# Fitting a minibinder to squalene synthase HpnC

The site on this archaeal squalene synthase, HpnC, poses a mixed chemical problem. Its helices present aliphatic and aromatic side chains, interspersed with amides and charges and bordered by a basic loop. A binder has to cover the greasy surface without stranding polar groups, its own or the target's, away from water.

Target sequence: MDLIKAFKLDQTKTTYSNFDELREYCILSADPVGHLFLYVYGHDDENLRRISDYTCTALQLANHWQDVARDLDQNRSYFPIETMEMFDYSPQDYQNRVYDERWRSMMKFEVDRAQKWFDDGKQLWDLVDPHLAVDLRMFTFGGEAILTSIRKQKYNTWKKRPKVSKFSQLRLFFGARRDWKRVQKKQ

Starting design, a 69-residue minibinder: SDLEELIELIKNGADAQEIPKVAVRMREKISKDDDLEELRPILHRVYIVNFFFNNDFKLFAEVASILLQ

Backbone model:
Amino acid sequence: MDLIKAFKLDQTKTTYSNFDELREYCILSADPVGHLFLYVYGHDDENLRRISDYTCTALQLANHWQDVARDLDQNRSYFPIETMEMFDYSPQDYQNRVYDERWRSMMKFEVDRAQKWFDDGKQLWDLVDPHLAVDLRMFTFGGEAILTSIRKQKYNTWKKRPKVSKFSQLRLFFGARRDWKRVQKKQ
Amino acid sequence: SDLEELIELIKNGADAQEIPKVAVRMREKISKDDDLEELRPILHRVYIVNFFFNNDFKLFAEVASILLQ
């Protein structure tokens, strides 16, 4: 209860100046889930927690990038203002949901950042309980599927929320169930 | 069961306030002595369903935090 109350009580921000500020939000809102999964699977190691932060922060970033329109409908923007400034995309352009080459370039920049964080998190897969490693792969592949969907619609997240195809969803689900059953049988 | 209720709420994209209420009720029923063994399959199933129907890591983080308190 305390984590959720602290998050909700401390949530006074509707915009973020730069990635470091957004990262501080993810430390509170996403990274504890990775720490809890490590604990549940019997891991108590600061280095493993640090690596899990890459995966959990990347998942949260992917959610933010897929949901820019829904978040704006609720008067929120997780998109870093510094990134908008890098591409000469103003706050008024954001409010008007302007889709142009500046938007494509800045969303690509942030999608590539999230992918880099997923990549760095993959180090964890060989360091943890095999059942957790199955879950981590599914977390990562699910998040990367969101990023791929954004790329495929040419970063137009204003008009259409990215979706992972039903085929991709089924492949991820049955792959994870198969791998989980294999690990269970070896035990 | 409370787990089945939680799963259906997640599948339907239910009101953000209803899902935490069910998670709190579930936490109250979980035994202190065996909570890790009881929680592991619950967390796995909640993640899987959320992944397929909502793909909303923020929602999962909220539910997981409640269940693991």
């Amino acid at each position: 209860m305390d984590l959720i109350k602290a998050f909700k009580l401390d949530q006074t921000k509707t915009t973020y100046s730069n990635f470091d500020e957004l990262r501080e939000y993810c430390i509170l809102s996403a990274d504890p889930v990775g720490h809890l999964f490590l604990y549940v699977y019997g891991h108590d190691d600061e280095n493993l927690r640090r690596i899990s932060d890459y995966t959990c922060t990347a998942l949260q970033l992917a959610n933010h990038w897929q949901d820019v329109a829904r978040d704006l409908d609720q008067n929120r923007s997780y998109f870093p203002i510094e990134t908008m400034e890098m591409f000469d995309y103003s706050p008024q352009d954001y409010q008007n949901r302007v889709y142009d080459e500046r938007w494509r370039s800045m969303m690509k920049f942030e999608v590539d950042r999230a992918q880099k964080w997923f990549d760095d998190g993959k180090q964890l897969w060989d360091l943890v309980d095999p059942h957790l490693a199955v879950d981590l792969r599914m977390f990562t592949f699910g998040g990367e599927a969101i990023l791929t969907s954004i790329r495929k619609q040419k970063y137009n997240t204003w008009k259409k929320r990215p979706k992972v195809s039903k085929f991709s969803q089924l492949r991820l689900f049955f792959g994870a169930r198969r791998d989980w059953k294999r690990v269970q049988k070896k035990q | 069961s409370d787990l089945e209720e939680l799963i259906e709420l997640i599948k339907n994209g239910a009101d953000a306030q209803e899902i935490p209420k069910v998670a709190v009720r579930m936490r109250e029923k979980i035994s202190k002595d065996d909570d890790l063994e009881e929680l592991r399959p619950i967390l796995h199933r909640v993640y899987i369903v959320n992944f397929f129907f909502n793909n909303d890591f923020k929602l999962f983080a909220e539910v997981a935090s409640i269940l693991l308190q």

All structures and changes in binding described here come from computation, and none has been measured. Each mutant is built on the running best and compared with it, and its edits are carried forward only if it comes out ahead. Edited residues always belong to the binder.

## 1. Phe51→Asn

With Phe51→Asn, the binder is expected to bind about as tightly. Phe51, on the binder's third helix, lies against the target's Gly142 and Leu172, whereas the asparagine finds no lasting partner. New packing elsewhere, including binder Leu43 on target Val40, may offset the loss. The running best keeps phenylalanine.

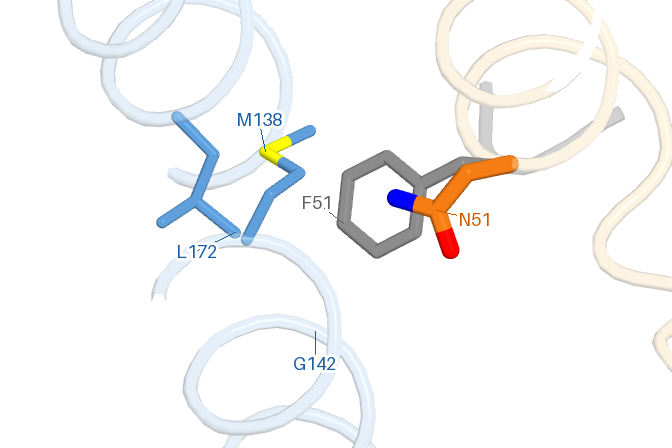
Phe51→Asn near Met138, Gly142 and Leu172, with the old side chain gray, the new one orange and target residues blue. Each close-up shows one of several predicted models, with close polar atoms joined by dashes; the description keeps to bonds found in a majority of the models.

## 2. Ala61→Gly

Under Ala61→Gly, predicted binding is essentially unaffected. This alanine, on the fourth helix, only grazes the target's Ser29 and Val33, and glycine is similarly distant from Leu3 and Val33. The methyl group apparently contributes little here, and the starting design stands.

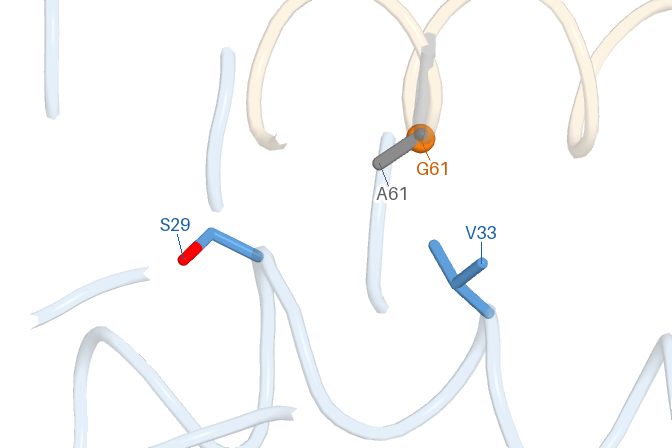
Ala61→Gly beside the target's Ser29 and Val33.

## 3. Leu43→Gln and Tyr47→Asn

When Leu43→Gln and Tyr47→Asn are introduced, predicted binding declines. A turn apart on the third helix, Leu43 covers the target's Phe37, and Tyr47 covers its Met138 and Phe139. The mutant cannot be placed reliably on the target. Amides are probably poor substitutes over such a greasy surface, though the blame cannot be divided. Both edits are dropped.

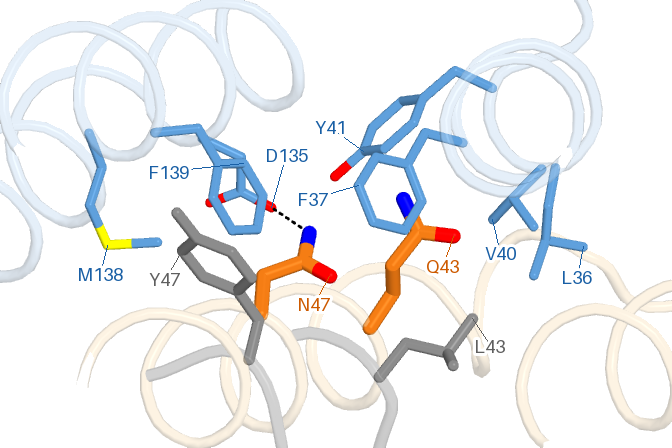
Leu43→Gln and Tyr47→Asn, with target residues including Phe37, Met138 and Phe139.

## 4. Asn55→Gln and Ser65→Lys

With Asn55→Gln and Ser65→Lys, modelled binding improves. Asn55, in the loop between the third and fourth helices, simply rests on the target's Ile146. Glutamine, one methylene longer, hydrogen-bonds to the target's Gln66 and Val164 backbone and lies along Lys163 and Val164, while its own backbone bonds to Asn63 and Arg161.

On the fourth helix, Lys65 retains the serine's contact with target Leu3, adds Val33 and hydrogen-bonds to the Ser29 backbone. Both edits plausibly benefit from longer reach, but neither is tested alone. This mutant becomes the running best.

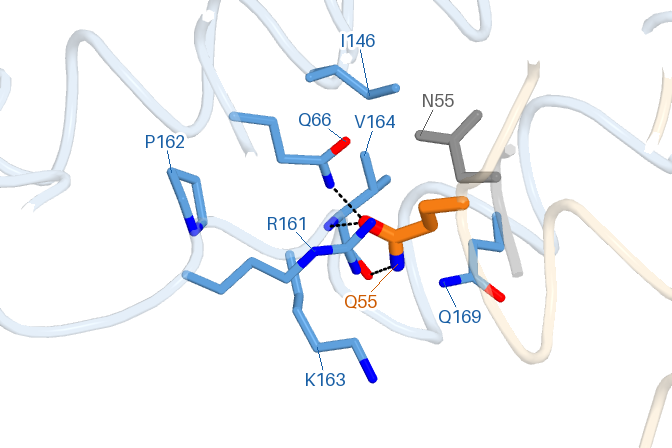
Asn55→Gln among the target's Gln66, Ile146, Arg161, Lys163 and Val164.

## 5. Gln55→Arg and Ala64→Asp

The Gln55→Arg, Ala64→Asp mutant is predicted to be strongly detrimental, and it has no dependable bound arrangement. Arginine would replace a well-connected amide with a positive charge near the target's Arg161 and Lys163. Aspartate would put a carboxylate on the fourth helix, where Ala64 brushes the target's nonpolar Val33. Either could be costly, and neither is kept.

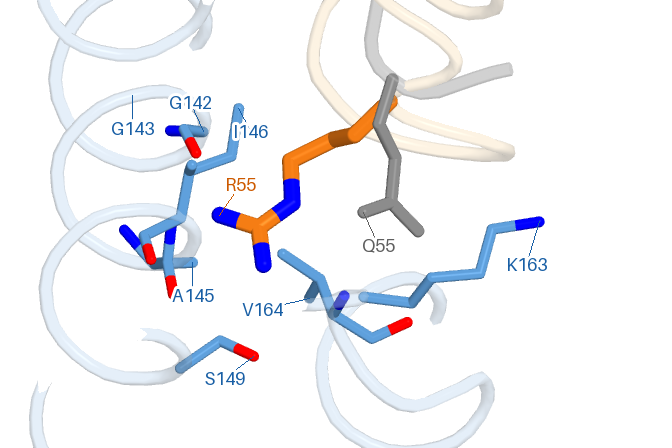
Gln55→Arg laid onto the earlier design's pose, near the target's Ile146, Lys163 and Val164.

## 6. Phe52→Glu

Once Phe52→Glu is adopted, the binder is predicted to grip the target far more tightly. Phe52, late in the third helix, leans on the target's polar Gln169; glutamate makes only light contact with Gln169 and Lys166. Further along, binder Arg40 leaves target Val40 to hydrogen-bond with Tyr41 and lie against Trp180.

A polar side chain probably suits this polar edge better than a ring, although the local contacts hardly explain so large a gain. Glu52 joins the running best.

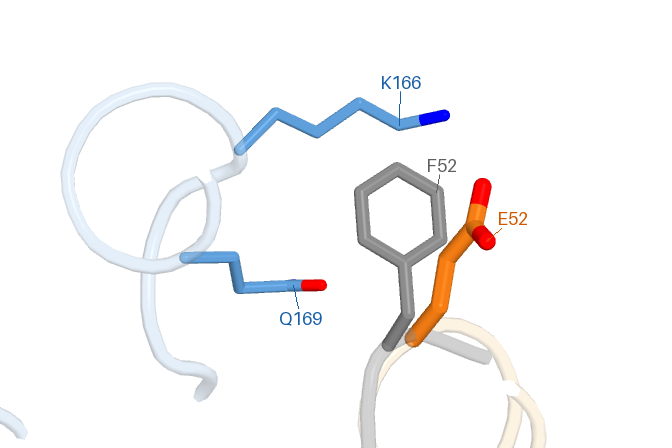
Phe52→Glu beside the target's Lys166 and Gln169.

## 7. Tyr47→Glu and Lys58→Val

With Tyr47→Glu and Lys58→Val, the binder is expected to bind far less tightly, and no trustworthy complex emerges. Tyr47 sits against the target's Met138, Phe139 and Phe173, where a carboxylate would shed water with little in return. Lys58, on the fourth helix, only skims the target's Asp10, Tyr25, Gln60 and Asn63. The glutamate looks the likelier cause, but the two are not separated, and both are discarded.

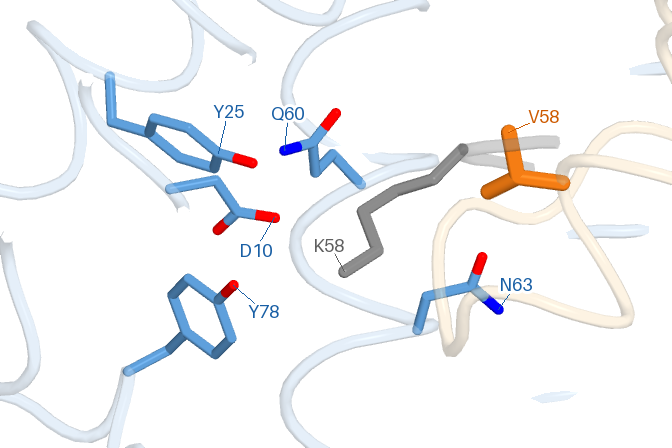
Lys58→Val laid onto the earlier design's pose, near the target's Asp10, Tyr25, Gln60 and Asn63.

## 8. Tyr47→Phe and Lys58→Asn

Under Tyr47→Phe and Lys58→Asn, computed binding is much worse. Phenylalanine holds the target's Met138 and Phe139 but loses Phe173, while Asn58 gains a hydrogen bond to target Gln60. Binder Arg40 abandons the target's Tyr41 and Trp180 and returns to Val40. These modest changes do not readily account for such a drop, and the running best is unchanged.

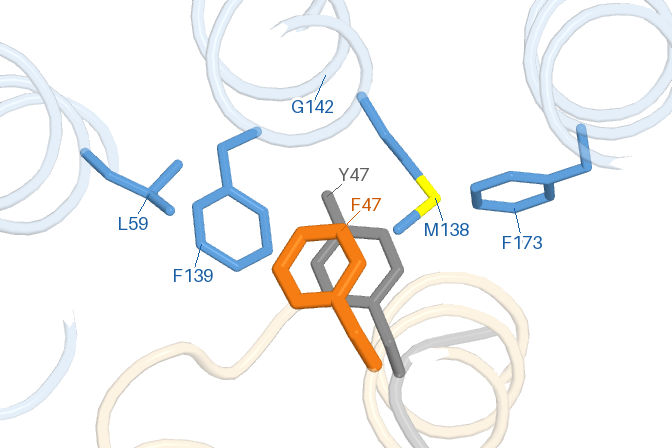
Tyr47→Phe against the target's Met138, Phe139 and Phe173.

## 9. Asn54→Asp and Phe60→Leu

When Asn54→Asp and Phe60→Leu enter the running best, predicted binding falls sharply. Asn54, closing the third helix, bonds through its backbone to target Arg161; aspartate holds no steady contact. Phe60, on the fourth helix, nestles against the target's Phe37 and Phe139, but Leu60 ends up by Met138, Gln169 and Phe173 because the binder docks differently. Losing the ring or adding the charge could have unseated it. Neither edit survives.

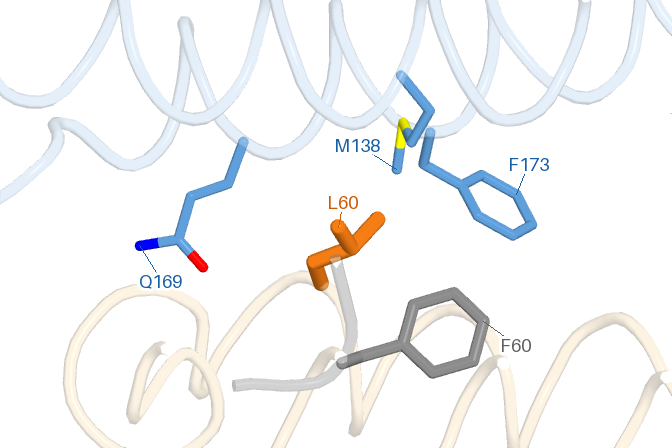
Phe60→Leu near the target's Met138, Gln169 and Phe173, with the old binder laid onto the new pose.

## 10. Glu52→Gln

With Glu52→Gln, modelled binding holds steady. Glutamine still brushes the target's Gln169 and loses only the faint contact with Lys166. Since a neutral amide serves about as well, the earlier gain probably owes more to replacing phenylalanine with something polar than to negative charge. Glu52 stays.

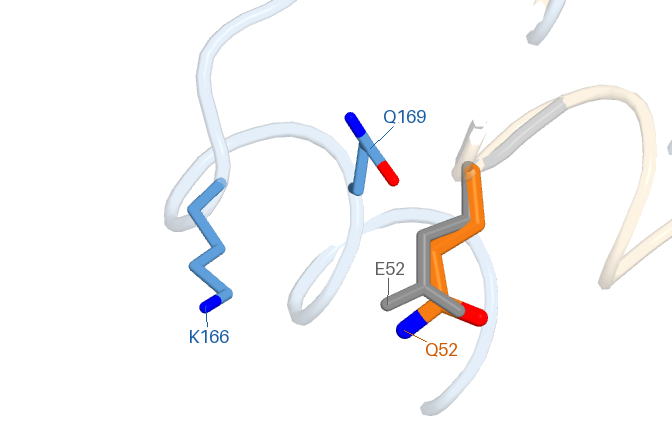
Glu52→Gln next to the target's Lys166 and Gln169.

## 11. Tyr47→His

The computed verdict on Tyr47→His is strongly detrimental. Histidine keeps the target's Met138 and Phe139 and even hydrogen-bonds to Asp135, but it loses Phe173, and binder Arg40 again lets go of Tyr41. The new bond apparently cannot pay for a smaller, more polar ring on this hydrophobic patch. The edit is rejected.

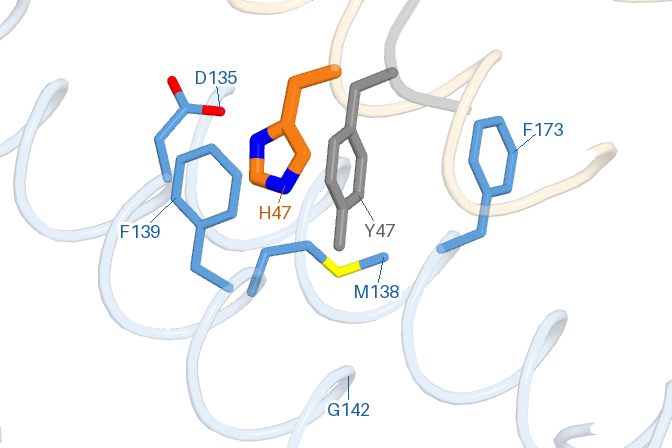
Tyr47→His with the target's Asp135, Met138, Phe139 and Phe173.

## 12. His44→Arg and Tyr47→Phe

Once His44→Arg and Tyr47→Phe are in place, the binder is predicted to hold the target more tightly. His44, on the third helix, hydrogen-bonds to target Asp135. Arginine forms a salt bridge there, reaches the His131 backbone and lies against Trp180, so both its charge and its length find partners. Binder Ile48 also gains Trp180.

Phe47 covers the target's Met138 and Phe139 as in mutant 8, so neither that edit nor the loss of Phe173 necessarily weakens predicted binding. Arg44 is an attractive explanation for the gain, but it is never tested alone. The pair becomes the running best.

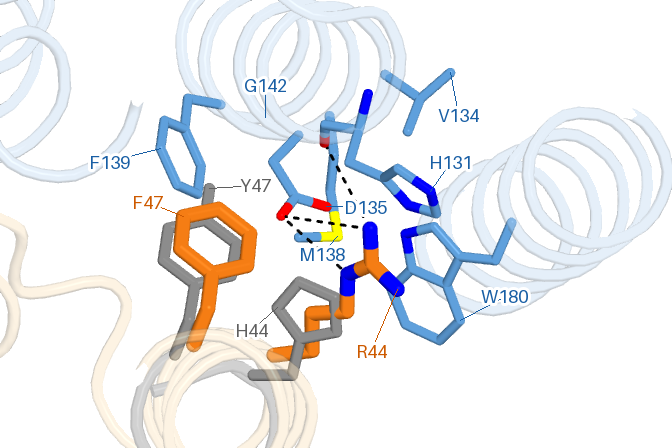
His44→Arg and Tyr47→Phe with the target's His131, Asp135, Met138, Phe139 and Trp180.

## 13. Ala16→Leu and Leu68→Val

With Ala16→Leu and Leu68→Val, the binder is expected to bind less tightly. Ala16, in a loop, has no regular partner, while leucine there reaches target Phe7. Leu68, ending the fourth helix, covers the target's Leu36, Phe37 and Val40; valine swaps Phe37 for Tyr39. The binder shifts, and its Arg40 loses the target's Tyr41 and His131. The added loop contact apparently does not compensate, and both edits are left behind.

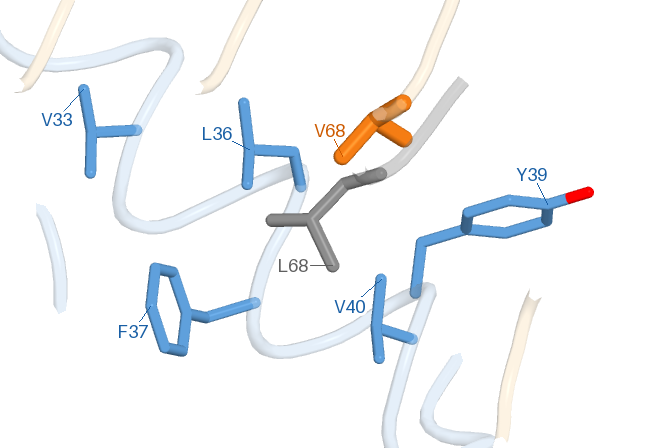
Leu68→Val over the target's Leu36, Phe37, Tyr39 and Val40.

## 14. Phe57→Gln

Under Phe57→Gln, predicted binding is far worse. Phe57, early in the fourth helix, fits among the target's Leu59, Asn63, Gly143 and Ile146, with its backbone bonded to Asn63. Glutamine merely skims Ser29, Val33, Gln60 and Asn63. The binder slides, and its Arg44 and Ile48 come off target Trp180, suggesting that the ring anchors more than its own neighborhood. Phe57 is retained.

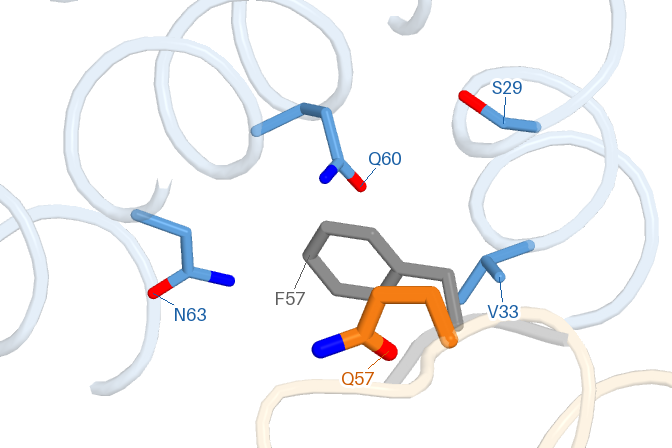
Phe57→Gln near the target's Ser29, Val33, Gln60 and Asn63, with the old binder laid onto the new pose.

## 15. Leu68→Val

When Leu68→Val is introduced alone, modelled binding declines. Valine again trades the target's Phe37 for Tyr39, and binder Arg40 again loses Tyr41 and His131. This edit is therefore enough to explain the decline in mutant 13. Hydrophobicity alone seems insufficient where leucine's extra length reaches Phe37, so Leu68 remains.

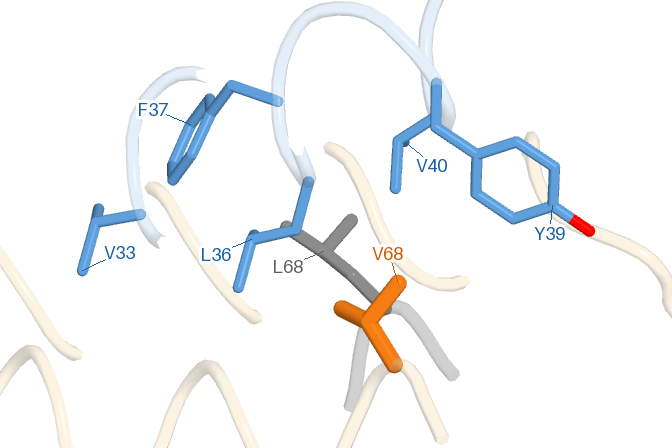
Leu68→Val with the target's Val33, Leu36, Phe37, Tyr39 and Val40.

## 16. Gln55→Trp

With Gln55→Trp, predicted binding weakens greatly. The glutamine's links to the target's Gln66, Arg161 and Val164 vanish, and the binder docks another way, with tryptophan against Leu59 and Asn63 and bonded to the Leu59 backbone. The indole is probably too bulky for this niche and cannot reproduce the amide's hydrogen bonding. Gln55 is kept.

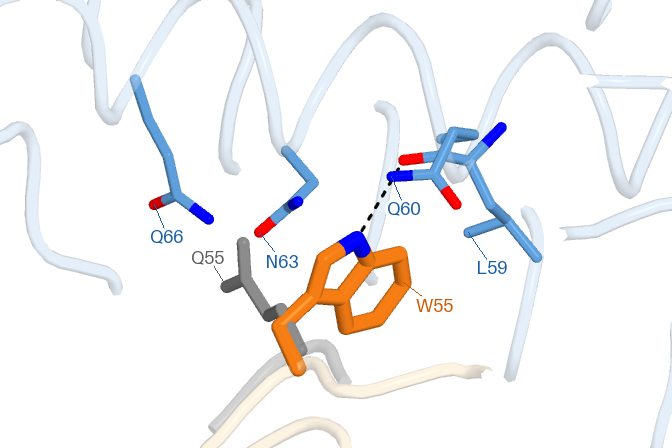
Gln55→Trp near the target's Leu59, Asn63 and Gln66, with the old binder laid onto the new pose.

## 17. Leu36→Val

The Leu36→Val edit is predicted to be inconsequential. On the binder's third helix, valine meets the same target residues as leucine, Val40 and Tyr41. Unlike at position 68, shortening the side chain costs no partner, which may explain the tolerance. The running best keeps leucine.

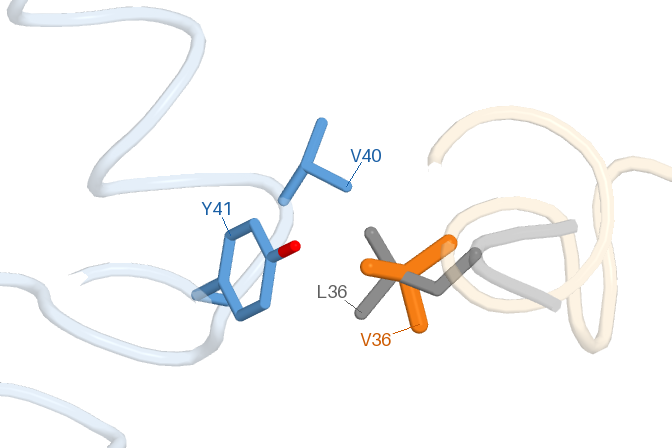
Leu36→Val against the target's Val40 and Tyr41.

## What the target wants

The overall best is mutant 12, carrying His44→Arg, Tyr47→Phe, Phe52→Glu, Asn55→Gln and Ser65→Lys. It has a confidently modelled interface and is predicted to bind far better than the starting design.

Final sequence: SDLEELIELIKNGADAQEIPKVAVRMREKISKDDDLEELRPILRRVFIVNFEFNQDFKLFAEVAKILLQ

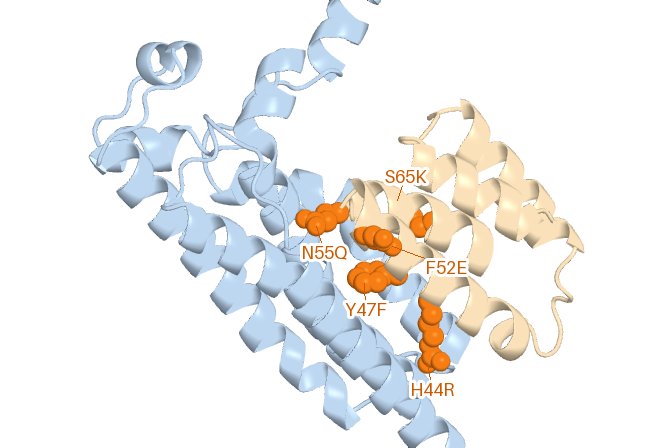
The final complex, with the target pale blue, the binder pale orange and side chains that differ from the start as orange spheres.

The predictions favor a hydrophobic core from the binder's third and fourth helices: Phe57 against the target's Leu59 and Ile146, phenylalanine or tyrosine at 47 over Met138 and Phe139, and Leu68 reaching Phe37. Binder Leu43 and Phe60 also cover Phe37, though each is changed only alongside another edit. Binder Phe51 packs broadly in the final model, despite seeming dispensable at the start.

Around that core, they favor polar side chains matched to their neighbors: Gln55 bonding to the target's Gln66 and Val164, Arg44 paired with Asp135, and Arg40 bonded to Tyr41. Binder Lys65, inherited with Gln55, lays its long chain over target Val33. Position 52 accepts glutamate, which bridges to target Lys166 in the final model, or glutamine. Binder positions 36 and 61 tolerate slightly smaller residues.

The predictions argue against polar replacements at binder positions 47 and 57, phenylalanine at 52, a bulky ring at 55 and a shorter side chain at 68, even when the edit brings a new hydrogen bond or contact.